# Nanobody variants against a Bacteroidota nucleotidyl transferase domain

A lone histidine, set among aliphatic, polar and charged side chains, marked the helical site examined on this target, a polymerase nucleotidyl transferase domain-containing protein from Bacteroidota. All structures and outcomes described here were predicted by computation, and none was tested experimentally.

Target sequence: MMKLIEDKLNDIIVLCKVHQVKSIALFGSTAKDTMHENSDIDFLVQFSDKIEVLDYADNYFSLLEKLEKLMGKKIDLVSRKSLKNPVLIEEIDRSKVDLYAA

Starting nanobody: DVQLVESGGGLVQPGGSLRLSCAASGFTLSTYTMGWFRQAPGKEREFIGAIYSRNGFPFYAVSEWGRFTISRDNSKNTLYLQMNSLRPEDTAVYYCAATRDLYAYLPEEFDYWGQGTLVTVSS

Computed backbone of the complex, before any changes:
């Protein structure tokens, strides 16, 4: 799994920049490298604070679609803005593997 | 009819500079994502960068090292690629392309293409 991520990292970075992503990281089973071939890839994304509200949804769904096409796998794309549970947030921040930050 | 015509290619010495133009007709250039690609012999088309219609700012591929600048002149409906400090590995056919996709960077995501202009960097 991490080899696949590394092989595609340059394209992931291009997608992030085009979609106004401030940061993207792996989390969950993907971050712990416990995934098997059929596992979803878990990305944690934070979009730029400057993005318009209506553009946010378009950027989110376009990024999801293009990441699924790039990786050839189902993507669980979680926006940091949508996380409300502080215990879950702390656990994710502790275990995530950062890939890109603007 | 939608048409893109590149010009400005030619032979240039290493270290030299060249400015490519892409004249657009049949559509308003500023309402489209406008990109530059290149294709060296035996290689696939490589994304250089684009100006996205959403924000009007240029974006450059990671492999670009600050030597290339993309700009546009909306009054002339023309896209530009300024190439500086040219190297032999920059030898390629350069293409401009257009799409309505706000996020495009792959060749298959671009709907309209110019015929290309050859840039040769050689002593």
């Amino acid at each position: 799994m991490m080899k696949l991520i590394e092989d595609k990292l340059n394209d992931i970075i291009v997608l992030c920049k085009v979609h106004q992503v401030k940061s993207i990281a792996l989390f969950g089973s993907t971050a712990k490298d416990t995934m098997h071939e059929n596992s979803d890839i878990d990305f944690l994304v934070q979009f730029s604070d400057k993005i318009e509200v209506l553009d946010y949804a378009d950027n989110y769904f376009s990024l999801l679609e293009k990441l699924e096409k790039l990786m050839g796998k189902k993507i669980d794309l979680v926006s940091r803005k949508s996380l409300k549970n502080p215990v879950l947030i702390e656990e994710i921040d502790r275990s995530k593997v950062d890939l890109y930050a603007a | 009819d939608v048409q893109l015509v590149e010009s400005g290619g030619g032979l240039v010495q290493p270290g030299g500079s060249l400015r490519l133009s892409c004249a657009a007709s049949g559509f308003t250039l500023s309402t489209y994502t406008m990109g530059w690609f290149r294709q060296a012999p035996g290689k696939e088309r490589e994304f250089i960068g684009a100006i996205y219609s959403r924000n009007g700012f240029p974006f450059y591929a990671v492999s670009e090292w600050g030597r290339f600048t993309i700009s546009r002149d909306n009054s002339k409906n023309t896209l530009y690629l300024q190439m500086n400090s040219l190297r032999p590995e920059d030898t390629a056919v350069y293409y401009c392309a257009a799409t309505r996709d706000l996020y495009a960077y792959l060749p298959e995501e671009f709907d309209y293409w110019g015929q290309g202009t050859l840039v040769t960097v050689s002593s």

Residues were numbered sequentially along each chain, not by an antibody scheme. Each variant carried one edit to the template, meaning the best nanobody so far, and was compared with it.

1. Tyr105Val, in CDR3, was predicted to improve binding and became the template. The starting nanobody could not be placed reliably on the target, whereas this variant settled with Val105 against target Val14, Leu15 and Val18. A compact, branched side chain probably fitted this hydrophobic patch better than a bulky phenol.

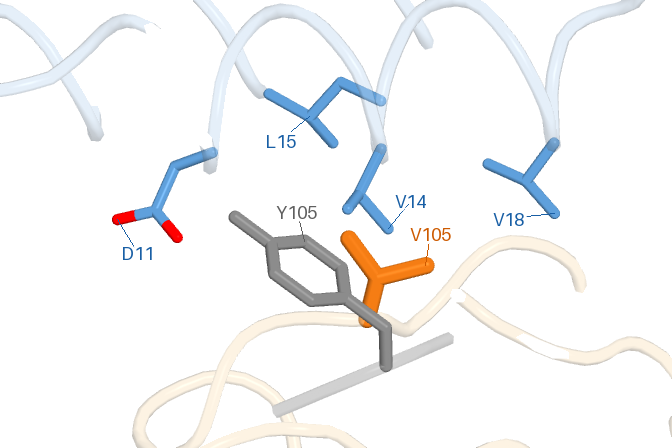
Tyr105Val beside target Asp11, Val14, Leu15 and Val18, with the old side chain gray, the new one orange and target residues blue. Only one of the repeated predictions is pictured each time, with dashes for its possible hydrogen bonds; a bond that most other predictions lack is treated as absent in the text.

2. Leu106Lys, in CDR3, left the ranking about level and was not kept. Leucine had rested against target Asp11 and Leu70, while lysine formed a salt bridge with Asp11. That pairing may have been offset by lost packing, including binder Phe47 on target Val14 and binder Val105 on target Leu15.

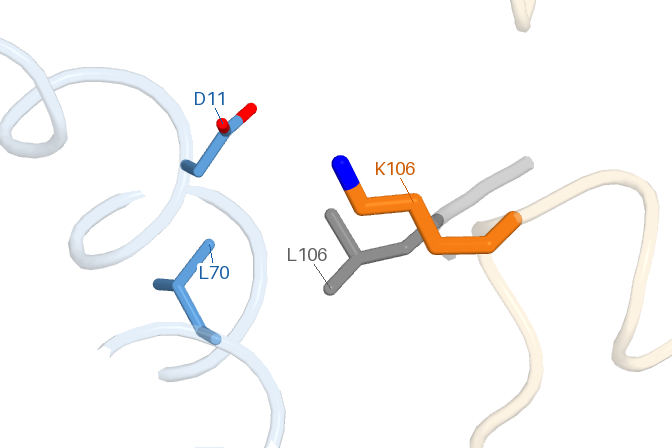
Leu106Lys with target Asp11 and Leu70.

3. Tyr103Met, in CDR3, ranked lower. Tyrosine had lain against target His19, Asn59, Ser62 and Lys66 and hydrogen-bonded to Asn59; with methionine, the nanobody had no dependable placement. A flexible chain apparently could not replace the broad, rigid ring.

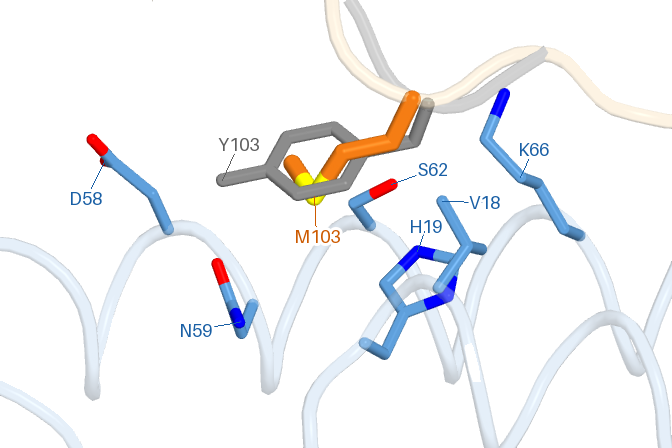
Tyr103Met among target His19, Asn59, Ser62 and Lys66.

4. Arg54Tyr, in CDR2, brought a large predicted loss. Arginine had formed a salt bridge with target Asp55, and the variant's position on the target was uncertain. Neutral tyrosine could not supply that charge pair, which may have helped orient the nanobody.

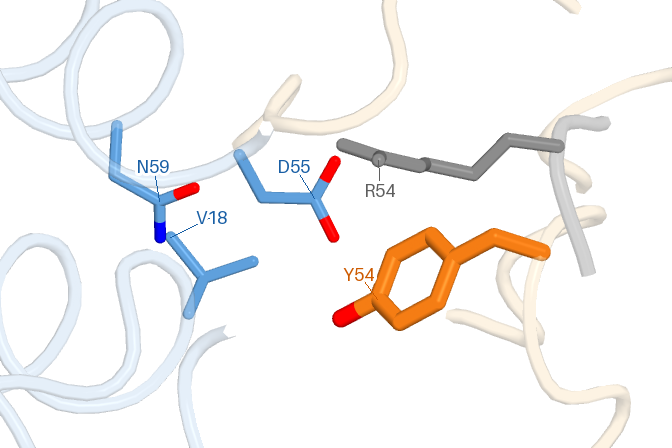
Arg54Tyr near target Val18, Asp55 and Asn59.

5. Tyr103Phe made no appreciable difference to the ranking, so the template stayed. Phenylalanine kept the ring's packing partners and added target Asp58, but gave up the hydrogen bond to Asn59, while binder Leu106 left target Asp11. This suggested that the ring mattered more than its hydroxyl.

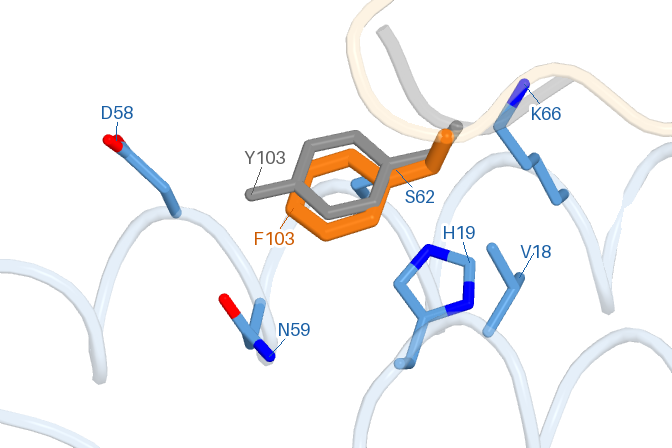
Tyr103Phe among target His19, Asp58, Asn59, Ser62 and Lys66.

6. With Glu109Asp, in CDR3, the modelled interaction became much stronger, and the edit was carried forward. Aspartate preserved glutamate's packing and salt bridge with target Lys66 and also paired with Lys69. Binder Tyr103 exchanged target Lys66 for Val18, and binder Leu106 lost target Asp11. The shorter acid may have let the whole loop sit better, so the gain could not be assigned to the added bridge alone.

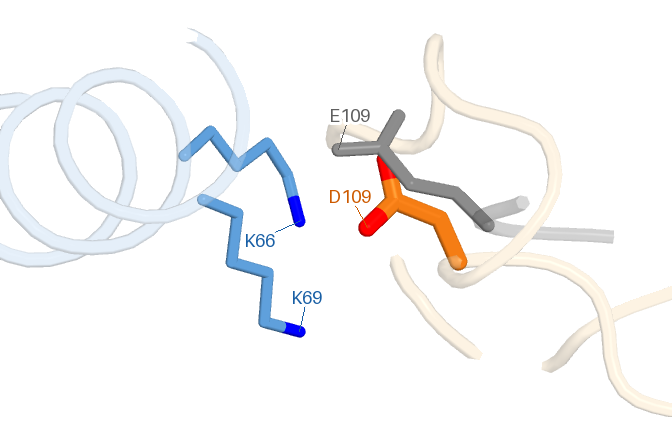
Glu109Asp with target Lys66 and Lys69.

7. Phe59Tyr, in CDR2, was predicted to impair binding severely. Phenylalanine had covered target Val14, Lys17 and Val18, but tyrosine retained only Val18, although binder Tyr103 regained target Lys66. The hydroxyl's added length and polarity probably suited this largely nonpolar surface poorly.

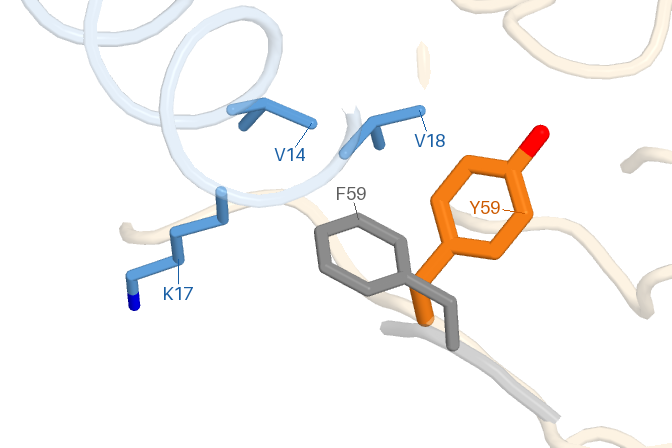
Phe59Tyr beside target Val14, Lys17 and Val18.

8. The modelled interface deteriorated with Tyr52Phe, in CDR2. Either ring touched target Val18; elsewhere, binder Val62 gained target Lys17 and binder Tyr103 lost target Val18. The contacts did not show why the hydroxyl was preferred.

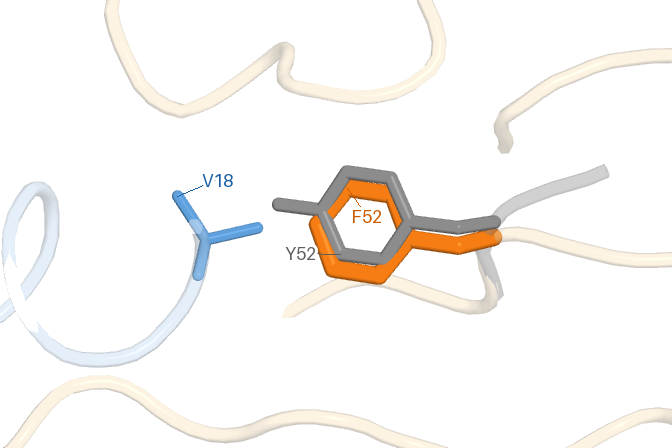
Tyr52Phe next to target Val18.

9. Val105Met ranked far lower. Valine had nestled against target Val14, Leu15 and Val18, whereas methionine left the complex without a reliable arrangement. Since methionine is also hydrophobic, and tyrosine had fared poorly here too, size and shape seemed the likely constraint.

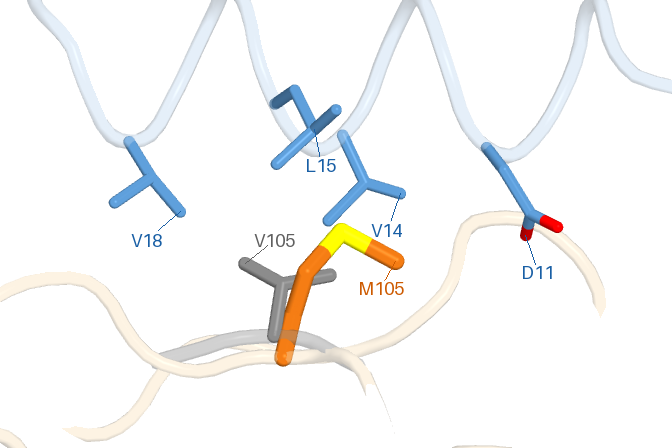
Val105Met with target Asp11, Val14, Leu15 and Val18.

10. Asp109Gln weakened the modelled interaction. Glutamine still lay against target Lys66, but the salt bridges to Lys66 and Lys69 disappeared. Nearby packing also shifted, with binder Leu106 trading target Leu70 for Asp11. A neutral amide was probably a poorer partner for these lysines than a carboxylate.

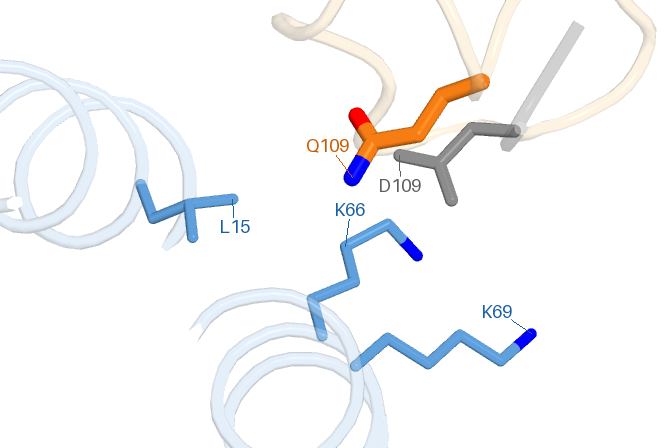
Asp109Gln near target Leu15, Lys66 and Lys69.

11. Phe59Val produced a predicted gain and joined the template. Valine held on to target Lys17 and Val18 while giving up Val14, and binder framework residue Val62 picked up target Asn10. A smaller nonpolar side chain may have allowed the neighbouring framework to approach the helix.

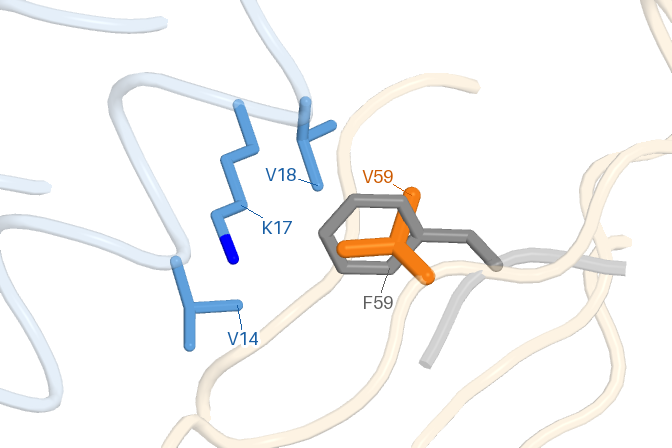
Phe59Val beside target Val14, Lys17 and Val18.

12. Asp109Glu, which restored the starting residue, ranked lower. In this template, aspartate packed against target Lys66 and formed a salt bridge only with it. Glutamate bridged to both Lys66 and Lys69 but lost that packing, while binder Val105 and Leu106 lost target Val18 and Leu70, respectively. Close seating of the loop thus appeared to matter more than an extra charge pair.

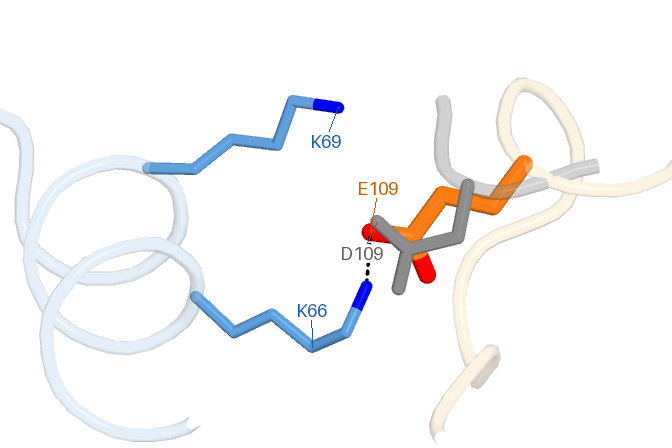
Asp109Glu with target Lys66 and Lys69.

13. Tyr52Leu made the modelled interaction much weaker. Leucine touched target Val18 just as tyrosine had, so the contacts left the loss unexplained. One possibility was that tyrosine's ring and hydroxyl supported the shape of the binding loops.

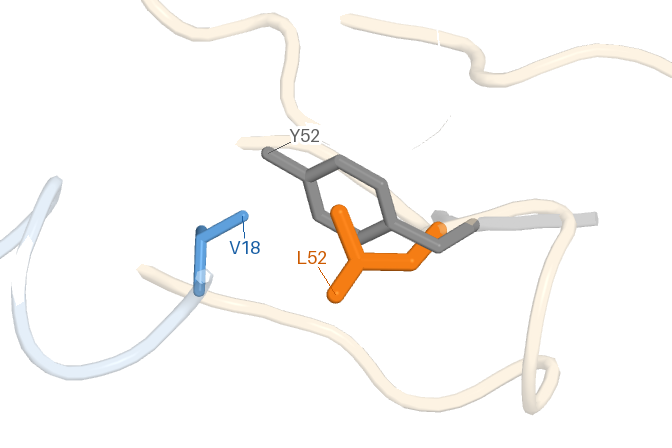
Tyr52Leu next to target Val18.

14. With Tyr103Ser, the modelled interface deteriorated sharply. Serine hydrogen-bonded to target His19 and Ser62 and still touched His19. It lacked tyrosine's packing against target Val18, Asp58, Asn59 and Ser62, as well as the hydrogen bond to Asn59. The new polar contacts apparently could not compensate for the surface the ring had covered.

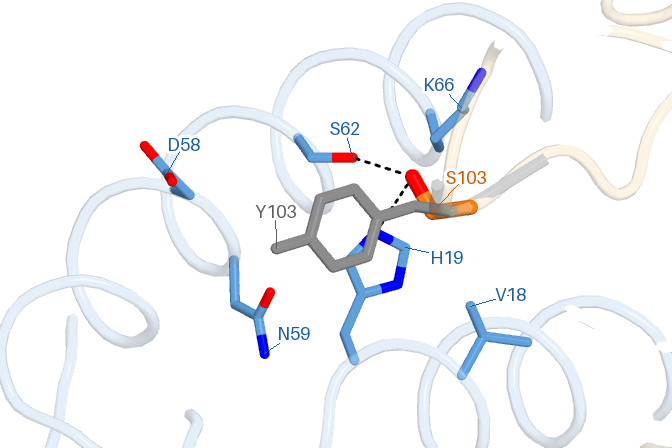
Tyr103Ser among target Val18, His19, Asp58, Asn59 and Ser62.

15. Leu102Lys, in CDR3, ranked on a par with the template and was not adopted. Leucine had only grazed target Val18, while lysine reached Asp58 to form a salt bridge. The cost of desolvating the charges and ordering a flexible chain may have cancelled the attraction.

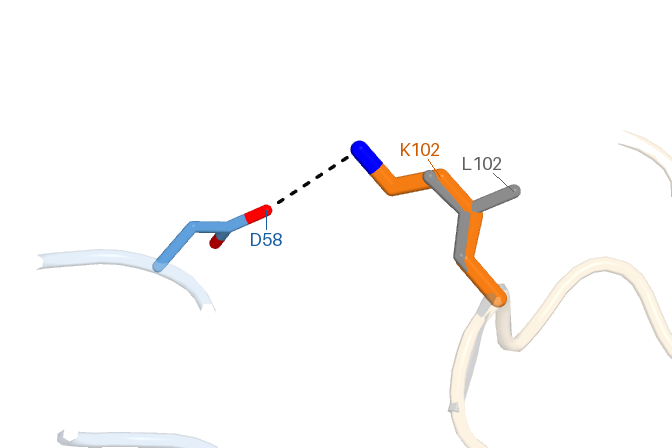
Leu102Lys with target Asp58.

16. Ala104Asp, in CDR3, led to a large predicted loss. Alanine had made only marginal contact with target Lys66, and despite that nearby positive charge, the aspartate variant could not be positioned with confidence. A larger, charged group may have crowded the interface or disturbed the loop.

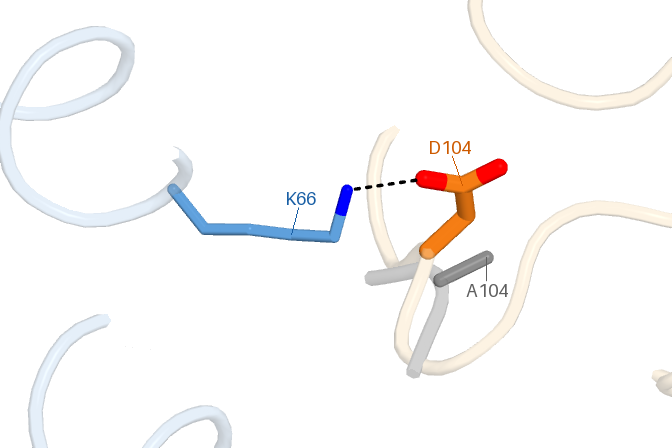
Ala104Asp near target Lys66.

17. Leu106Glu was predicted to impair binding. Leucine had packed against target Lys66 and Leu70, whereas glutamate merely brushed Lys69. Binder Arg54 and Tyr103 gained hydrogen bonds to target Asn59, but binder Asp101 lost its salt bridge to target Lys66, and binder Val105 and Asp109 lost packing. Another acid in an already acidic loop may have unsettled its fit.

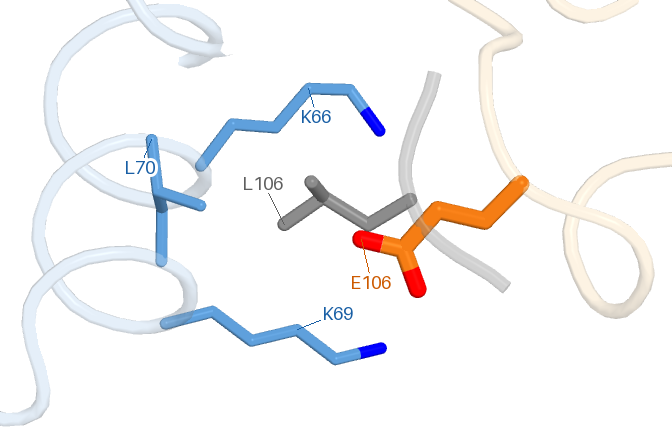
Leu106Glu beside target Lys66, Lys69 and Leu70.

18. Leu106Asp ranked lower. Aspartate and binder Glu108 each gained a salt bridge to target Lys69, but leucine's packing on Lys66 and Leu70 was gone. As with glutamate, binder Asp101 lost its bridge to target Lys66 and binder Val105 left target Val14. The new charge pairs seemed to come at the expense of more useful contacts.

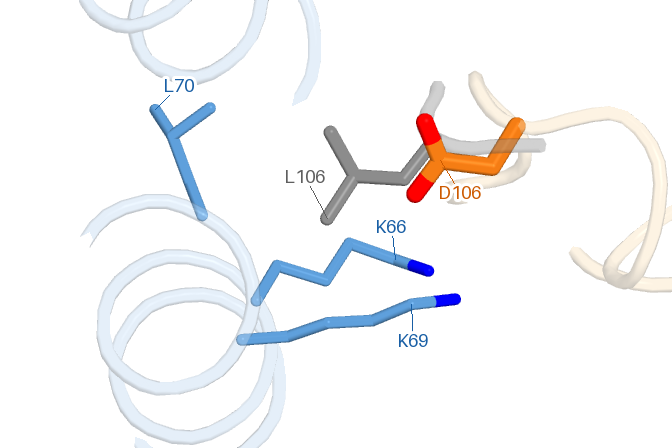
Leu106Asp beside target Lys66, Lys69 and Leu70.

The best design overall carried Phe59Val/Tyr105Val/Glu109Asp. It ranked far higher than the starting nanobody, and its interface was predicted with confidence.

Final nanobody: DVQLVESGGGLVQPGGSLRLSCAASGFTLSTYTMGWFRQAPGKEREFIGAIYSRNGFPVYAVSEWGRFTISRDNSKNTLYLQMNSLRPEDTAVYYCAATRDLYAVLPEDFDYWGQGTLVTVSS

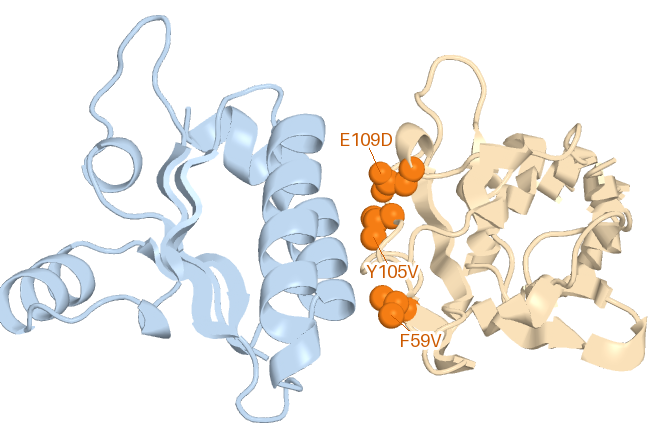
The whole final complex, with the target pale blue, the binder pale orange and the side chains that differ from the start as orange spheres.

Taken together, the predictions favored compact hydrophobic side chains against the target helix bearing Val14, Leu15 and Val18, with valine the best residue tried at binder positions 59 and 105. They also favored an aromatic ring at binder position 103, spanning target His19, Asn59 and Ser62, along with tyrosine at binder position 52 and alanine at 104. The preferred charged residues were binder Arg54 opposite target Asp55 and the short acid Asp109 opposite target Lys66, which also paired with binder Asp101.

On the binder, the predictions disfavored long or bulky residues at 105, tyrosine at 59, loss of the ring at 103, loss of charge at 54 or 109, and acids at 104 or 106. Lysine was tolerated at 102 and 106 without a predicted gain. Above all, they favored preserving the close packing of CDR3 over adding salt bridges at its expense.